The starting design, a 67-residue minibinder, sat with its first two helices and their connecting loop against a helical face of the target, an RsbT co-antagonist protein RsbRD N-terminal domain-containing protein from the Bacteroidota/Chlorobiota group. All structures and binding changes here were computed, not measured.

Target sequence: MTLLDLLYNKPDQILLDATNSLVRAHLPHYEKFKESDISERFKKLLHSITKCVEKNSCDELTSYMDRLSDERFSMGFEPTEVQVALNIFEEALWKNIDDLVDEDKQISAMKLISGVISKAKQEMIGEYALLEKS

Starting design: NKIIDLLKEIQKNLSPGNMKYYYKLIKKLKKQGLIDFDDEDFDEDSEDEEEIRRKLKKFRKYLSKYQ

The predicted pose of the binder on its target:
Amino acid sequence: MTLLDLLYNKPDQILLDATNSLVRAHLPHYEKFKESDISERFKKLLHSITKCVEKNSCDELTSYMDRLSDERFSMGFEPTEVQVALNIFEEALWKNIDDLVDEDKQISAMKLISGVISKAKQEMIGEYALLEKS
Amino acid sequence: NKIIDLLKEIQKNLSPGNMKYYYKLIKKLKKQGLIDFDDEDFDEDSEDEEEIRRKLKKFRKYLSKYQ
């Protein structure tokens, strides 16, 4: 299957892998969330990443990351906790690429996801910096 | 070489949790003959995190020989 096939046809497996990994990380502010709250936020992240890949435009991702960052900042999250969550989501995507994407398409898929997650991290860091100035 | 360029970009942003998948990707590329990284120790399966880090350090040196 292609990367887009994976993103559209295996969302539940990606979300399960990511949610389980974040719960196991025992991050201070994330321990207050129910597993379903974690999964819901990852589902929105997955949607925005899928649109980034499909449309070759990350406008929905940057908009979502700004809103998520505003929420996390107001709740007292450190940017490093959000960064770890993004790394965990990337790992879940790479695991499923390794398992399910056609072998000849894996390197391009992994590179594309790496770039998209890097953009999400940069957007989060930028939004935190703006919020700290205000 | 497109494959080398892609690997350099991947390596630039590689998070620790993805080292094992990057290692597996490199082994697949070697088996397909798409890169000429000739290291028999690398071909032996590793699941130990420190052993994978050591092998990827060797691969990093290999990549540094390209532009």
């Amino acid at each position: 299957m292609t990367l887009l096939d994976l993103l559209y046809n295996k969302p539940d497996q990606i979300l399960l892998d990511a949610t389980n990994s974040l719960v196991r990380a025992h991050l201070p502010h994330y321990e207050k969330f129910k597993e379903s709250d974690i999964s819901e936020r990852f589902k929105k992240l997955l949607h925005s990443i899928t649109k980034c890949v499909e449309k070759n435009s990350c406008d929905e991702l940057t908009s979502y990351m700004d809103r998520l960052s505003d929420e996390r900042f107001s709740m007292g999250f450190e940017p490093t906790e959000v960064q770890v969550a993004l790394n965990i989501f990337e790992e879940a995507l790479w695991k499923n690429i390794d398992d399910l994407v056609d072998e000849d398409k894996q390197i391009s898929a992994m590179k594309l996801i790496s770039g998209v997650i890097s953009k999400a991290k940069q957007e989060m860091i930028g939004e935190y910096a703006l919020l700290e100035k205000s | 070489n497109k494959i080398i360029d892609l690997l350099k970009e991947i390596q630039k942003n590689l998070s620790p949790g993805n080292m094992k998948y990057y290692y597996k990707l490199i082994k697949k590329l070697k088996k397909q003959g798409l890169i000429d990284f000739d290291d028999e120790d690398f071909d032996e399966d590793s699941e130990d995190e420190e052993e994978i880090r050591r092998k990827l350090k060797k691969f990093r040196k290999y990549l540094s020989k390209y532009q």

The binder's Ile10, Leu14, Asn18 and Tyr21 surrounded the target's Trp94, while Leu6, Leu7 and Leu25 covered its Ile107. Binder residues Lys24 and Lys28 formed salt bridges with the target's Asp98. Throughout, residues numbered 87 or higher belong to the target and the rest to the binder.

Step 1 made the edits S15L and Q32R. Ser15, in the loop, had grazed Asn87 and Glu90, and Gln32, in helix 2, had hydrogen-bonded to Glu103. Predicted binding was better than that of the starting design, and this variant became the running best. Leu15 packed against Asn87 and Glu90, and Arg32 against Asp104. The larger leucine plausibly buried more surface, though neither edit was tested alone.

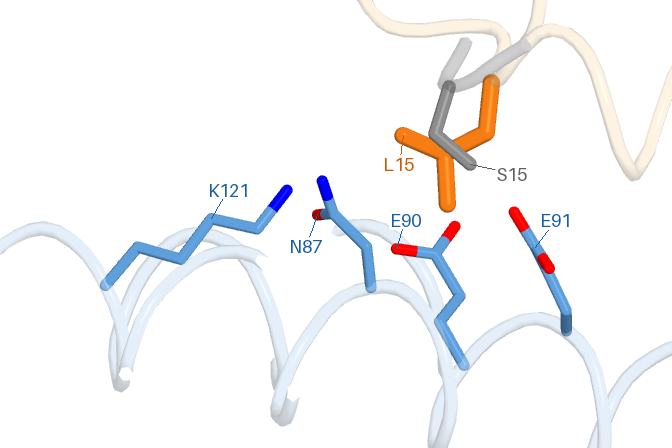
S15L beside Asn87, Glu90, Glu91 and Lys121, with the old side chain gray, the new one orange and target residues blue. Only one of the repeated predictions is pictured each time, with dashes for its possible hydrogen bonds; the text counts only contacts that most of the models share.

Step 2 tried L6Q and I10S in helix 1, where Leu6 touched Ile107 and Lys111, and Ile10 touched Trp94 and Lys111. The pair was predicted to be very detrimental relative to the running best. Gln6 added a hydrogen bond to Ser108, but Ser10 lost Lys111. A small polar serine probably covered this patch poorly.

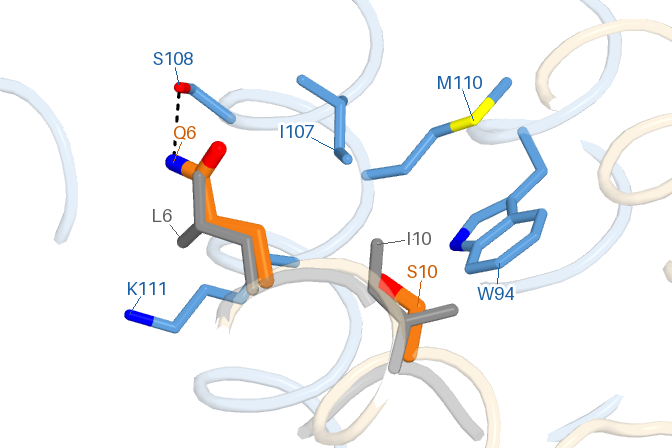
L6Q and I10S with the target's Trp94, Ile107, Ser108 and Lys111.

Step 3 combined E9A and L14F. Glu9 had formed a salt bridge from helix 1 to Lys111, and the loop's Leu14 had rested on Trp94. Together, the edits appeared to strongly disfavor modelled binding. No reliable pose emerged; the lost charge pair or crowding by phenylalanine could have been responsible.

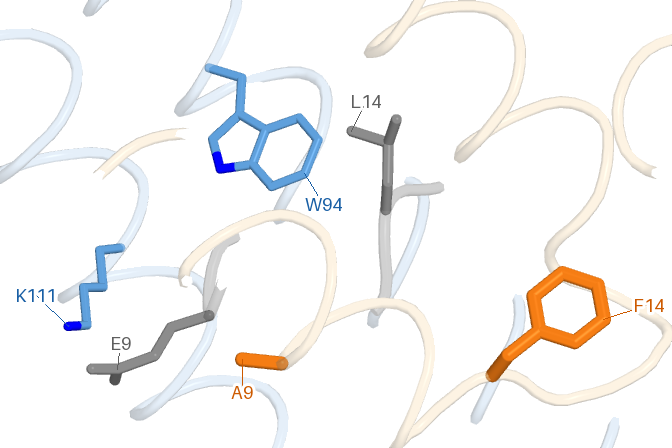
E9A and L14F with the target's Trp94 and Lys111.

Step 4 introduced I3M and L25I around Ile107, which Ile3 brushed and Leu25 pressed against. Predicted affinity trailed that of the running best by far. Ile25 kept Ile107 and added Met110, while Leu7 lost Ile107 and Arg32 lost Asp104. These mixed changes did not clearly explain the drop.

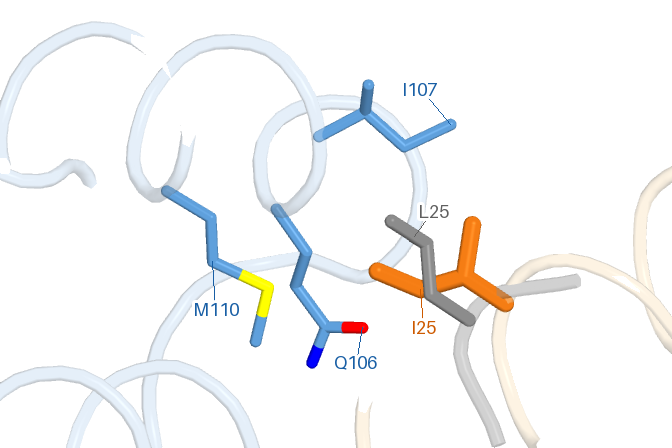
L25I with the target's Gln106, Ile107 and Met110.

Step 5 paired L14M, at a Trp94 contact, with K24R, at a salt bridge to Asp98. The variant was predicted to be sharply affinity-lowering. Arg24 kept the bridge, but Met14 hardly reached Trp94, suggesting that flexible methionine replaced leucine's shape poorly.

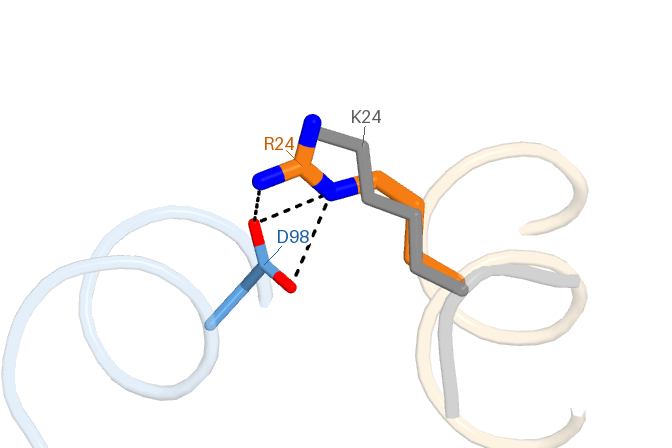
K24R with the target's Asp98.

Step 6 tried L6E and E49P. Leu6 lay on Ile107 and Lys111, whereas Glu49, in helix 3, had no lasting target contact. Computed binding was on par with that of the running best, which was retained. Glu6 kept both contacts and hydrogen-bonded to Ser108, and Pro49 stayed off the interface. Position 6 apparently accepted a polar tip on a stem long enough to pack.

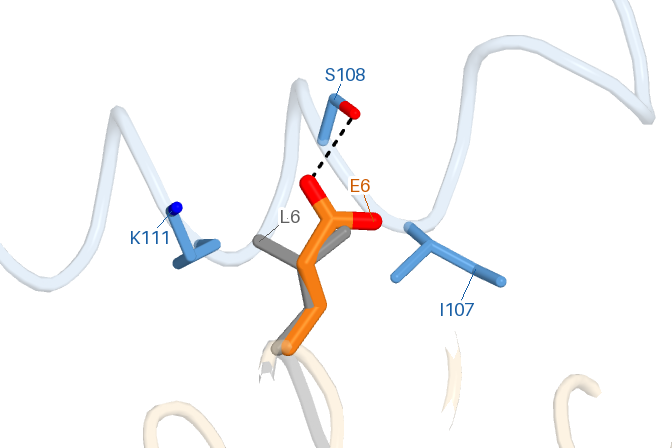
L6E with the target's Ile107, Ser108 and Lys111.

Step 7 joined L14F, beside Trp94, to K28E in helix 2. Lys28 had bridged to Asp98, leaned on Glu103 and hydrogen-bonded to Gln106. The pair was expected to be highly detrimental to binding. The binder could not be placed with confidence. Glu28 may have been repelled by the acidic patch, and Phe14 had now featured in two large losses.

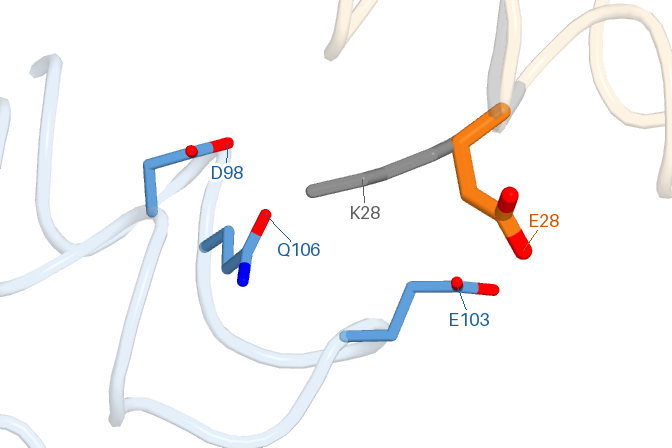
K28E laid onto the earlier pose, with the target's Asp98, Glu103 and Gln106.

Step 8 made L6Q, over Ile107 and Lys111, and Q11L, at a helix 1 position without steady target contact. The edits appeared binding-neutral in the model and were not kept. Gln6 held its neighbors and reached Ser108, while Leu11 gained nothing. This pointed to I10S as the likely cause of the loss in step 2.

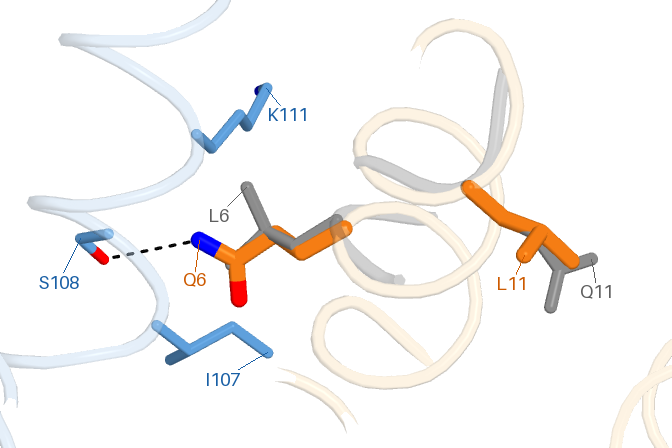
L6Q and Q11L with the target's Ile107, Ser108 and Lys111.

Step 9 put N18V and Y21D into helix 2. Asn18 had touched Glu91 and Trp94, and Tyr21 had spanned Trp94, Lys95 and Asp98. Predicted affinity fell far short of the running best, with no dependable pose. Aspartate removed a broad aromatic surface and probably set a like charge near Asp98, though valine may also have contributed.

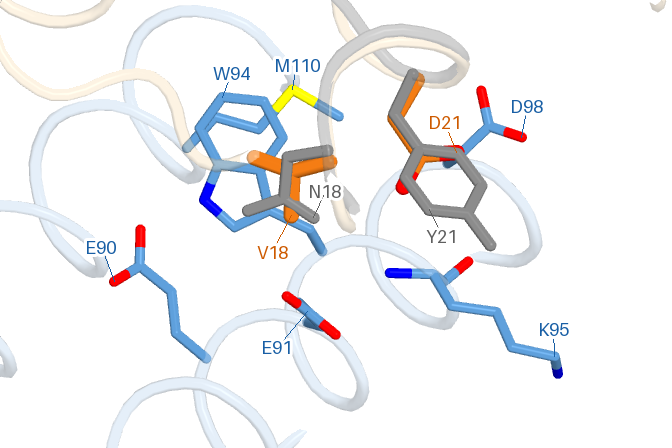
N18V and Y21D laid onto the earlier pose, with the target's Glu91, Trp94, Lys95 and Asp98.

Step 10 tested L15N and G17K. Leu15 lay against Asn87 and Glu90, and Gly17, early in helix 2, skimmed Glu91. The variant was computed to be strongly affinity-lowering. Its placement was uncertain; lost leucine packing or a long side chain replacing glycine might have unsettled the loop region.

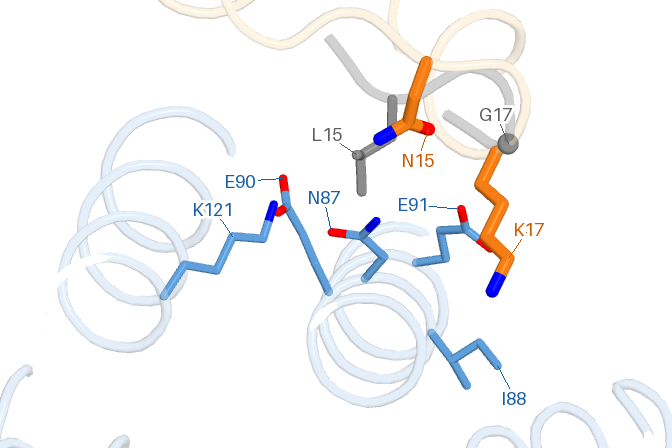
L15N and G17K laid onto the earlier pose, with the target's Asn87, Glu90 and Glu91.

Step 11 edited the same contacts with L15F and G17I. Predicted binding was far worse than that of the running best. Phe15 kept Asn87 but lost Glu90, while Ile17 met Asn87, Ile88 and Glu91, and Asn18 gained a hydrogen bond to Glu90. The contacts did not explain the loss; perhaps the backbone needed glycine's freedom.

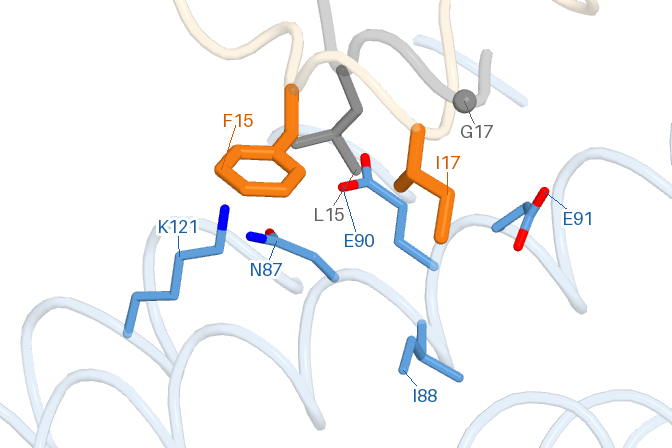
L15F and G17I with the target's Asn87, Ile88, Glu90 and Glu91.

Step 12 introduced I3K and Y22M. Ile3 had only brushed Ile107, as Tyr22 had Trp94. The pair was predicted to be severely detrimental relative to the running best, and yielded no trustworthy pose. Such light contacts explained little, so these residues may have supported the binder's own fold.

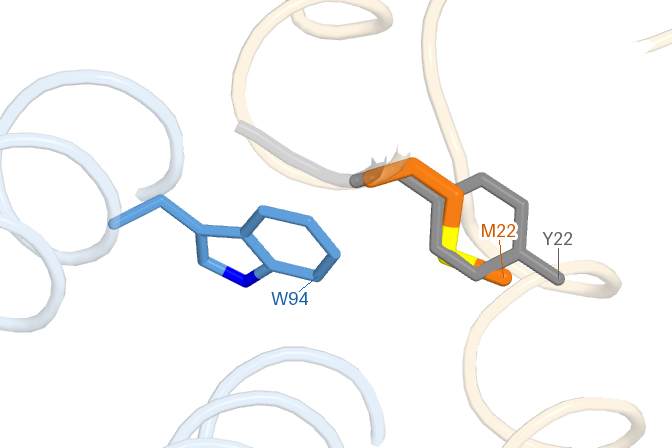
Y22M laid onto the earlier pose, with the target's Trp94.

Step 13 combined L6Q, where leucine covered Ile107 and Lys111, with K24R, where lysine paired with Asp98. Together they appeared to favor modelled binding, and both entered the running best. Gln6 kept its packing and hydrogen-bonded to Ser108, Arg24 maintained the salt bridge, and Leu15 gained Glu91. Since L6Q had been neutral alongside Q11L, arginine's broad charged group may have helped, but neither edit was isolated. The loss in step 5 now looked attributable to L14M.

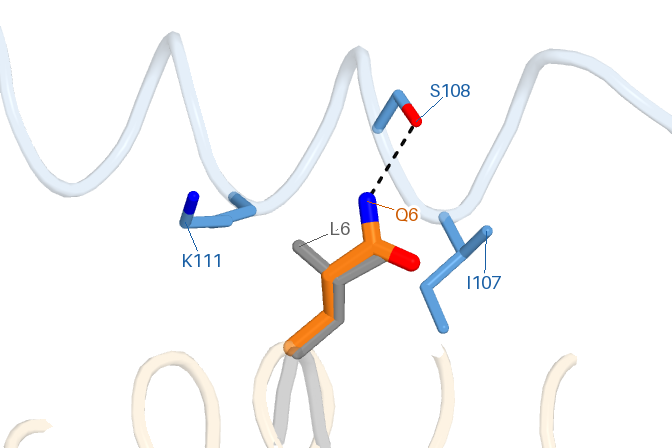
L6Q with the target's Ile107, Ser108 and Lys111.

Step 14 tried I3T, at the fringe of Ile107, and K28F, replacing the lysine that met Asp98, Glu103 and Gln106. Predicted affinity roughly equalled that of the running best, and neither edit was kept. Thr3 still grazed Ile107, and Phe28 lay on Glu103 and Asp104, while Arg32 lost Asp104. Ring packing may have offset the missing salt bridge and hydrogen bond.

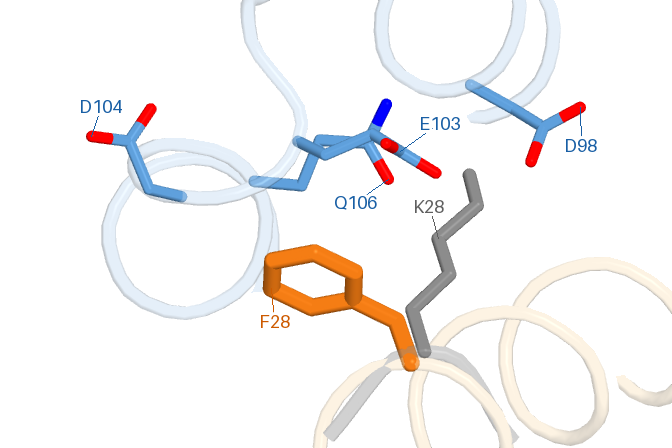
K28F with the target's Asp98, Glu103, Asp104 and Gln106.

Step 15 made I10E and R32N. Ile10 by then touched Trp94, Met110 and Lys111, and Arg32 rested on Asp104. The variant was predicted to be greatly affinity-lowering. Glu10 hydrogen-bonded to Ser114 and Asn32 to Glu103, but position 10 lost Met110 and Gln6 lost Ser108. The new bonds probably could not repay burying a charge in a hydrophobic patch.

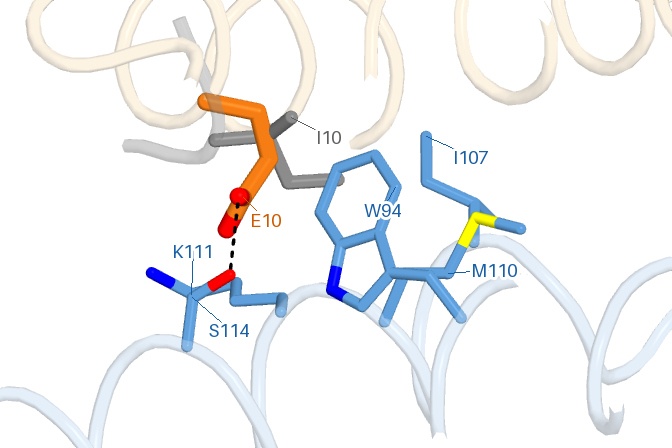
I10E with the target's Trp94, Met110, Lys111 and Ser114.

Step 16 paired I10R, on that same patch, with L15P, where leucine covered Asn87, Glu90 and Glu91. Computed binding was much worse than that of the running best. No convincing pose was found. Arginine likely suited the hydrophobic site poorly, and proline may have distorted the loop.

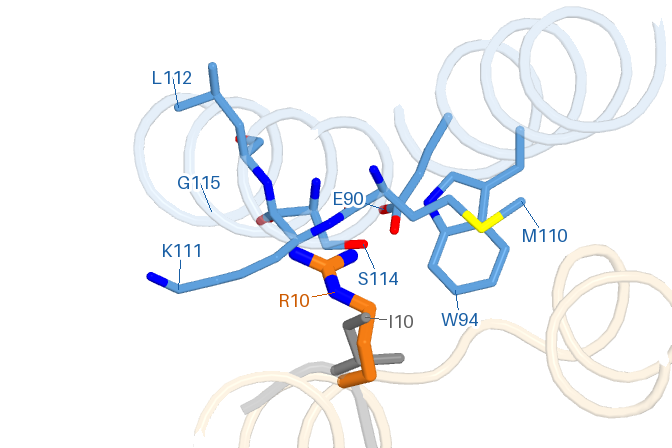
I10R laid onto the earlier pose, with the target's Trp94, Met110 and Lys111.

Step 17 tested E9R, at the salt bridge to Lys111, and G17L, where glycine skimmed Glu91. The pair was expected to be very detrimental to binding, and its pose remained unresolved. Arginine presumably turned attraction to Lys111 into repulsion, and bulk at position 17 again accompanied a loss.

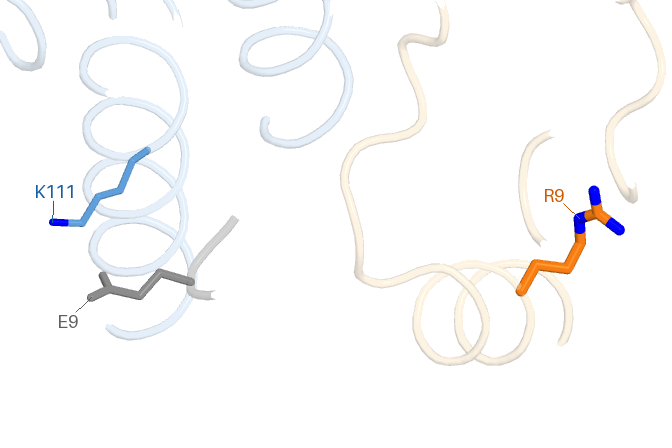
E9R laid onto the earlier pose, with the target's Lys111.

Step 18 introduced R24P and K28Y, replacing both salt-bridge partners of Asp98. The edits appeared to heavily disfavor predicted binding. No clear pose emerged. Because an aromatic residue had been tolerated at position 28, proline was the likelier cause, disrupting helix 2 and removing the remaining bridge.

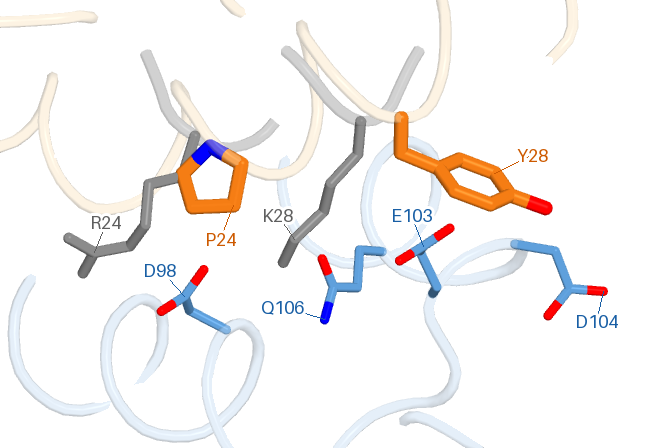
R24P and K28Y laid onto the earlier pose, with the target's Asp98, Glu103, Asp104 and Gln106.

The overall best design came from step 13 and carried L6Q, S15L, K24R and Q32R. It was predicted to bind far better than the start, with a confidently modelled interface.

Final design: NKIIDQLKEIQKNLLPGNMKYYYRLIKKLKKRGLIDFDDEDFDEDSEDEEEIRRKLKKFRKYLSKYQ

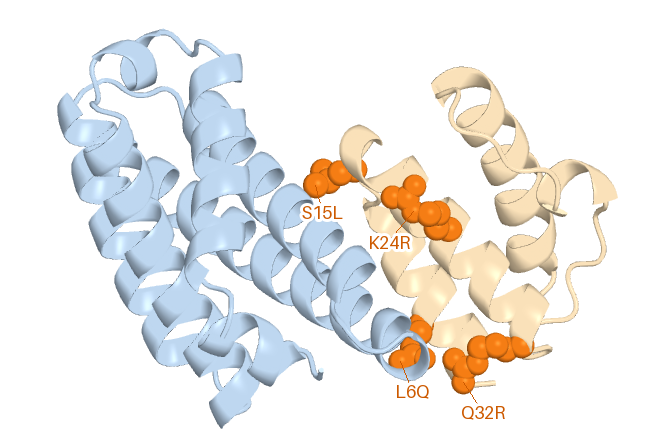
The final complex, with the target pale blue, the binder pale orange and side chains that differ from the start as orange spheres.

The predictions favored a binder that covered the target's Trp94, Ile107 and Met110 with aliphatic side chains (Leu7, Ile10, Leu14 and Leu25), supported by Asn18 and aromatic Tyr21, with Leu15 extending the packing toward Asn87 and Glu90. Around that center they favored complementary charges: Glu9 facing Lys111, and Arg24 facing Asp98. The rim was more permissive, accepting leucine, glutamine or glutamate at position 6 and lysine or phenylalanine at 28, while Arg32 lay on Asp104. Although paired edits left individual blame uncertain, the predictions argued against polar or charged residues at 10, replacements for Leu14, bulk at Gly17, like charges facing Asp98 or Lys111, and proline within helix 2.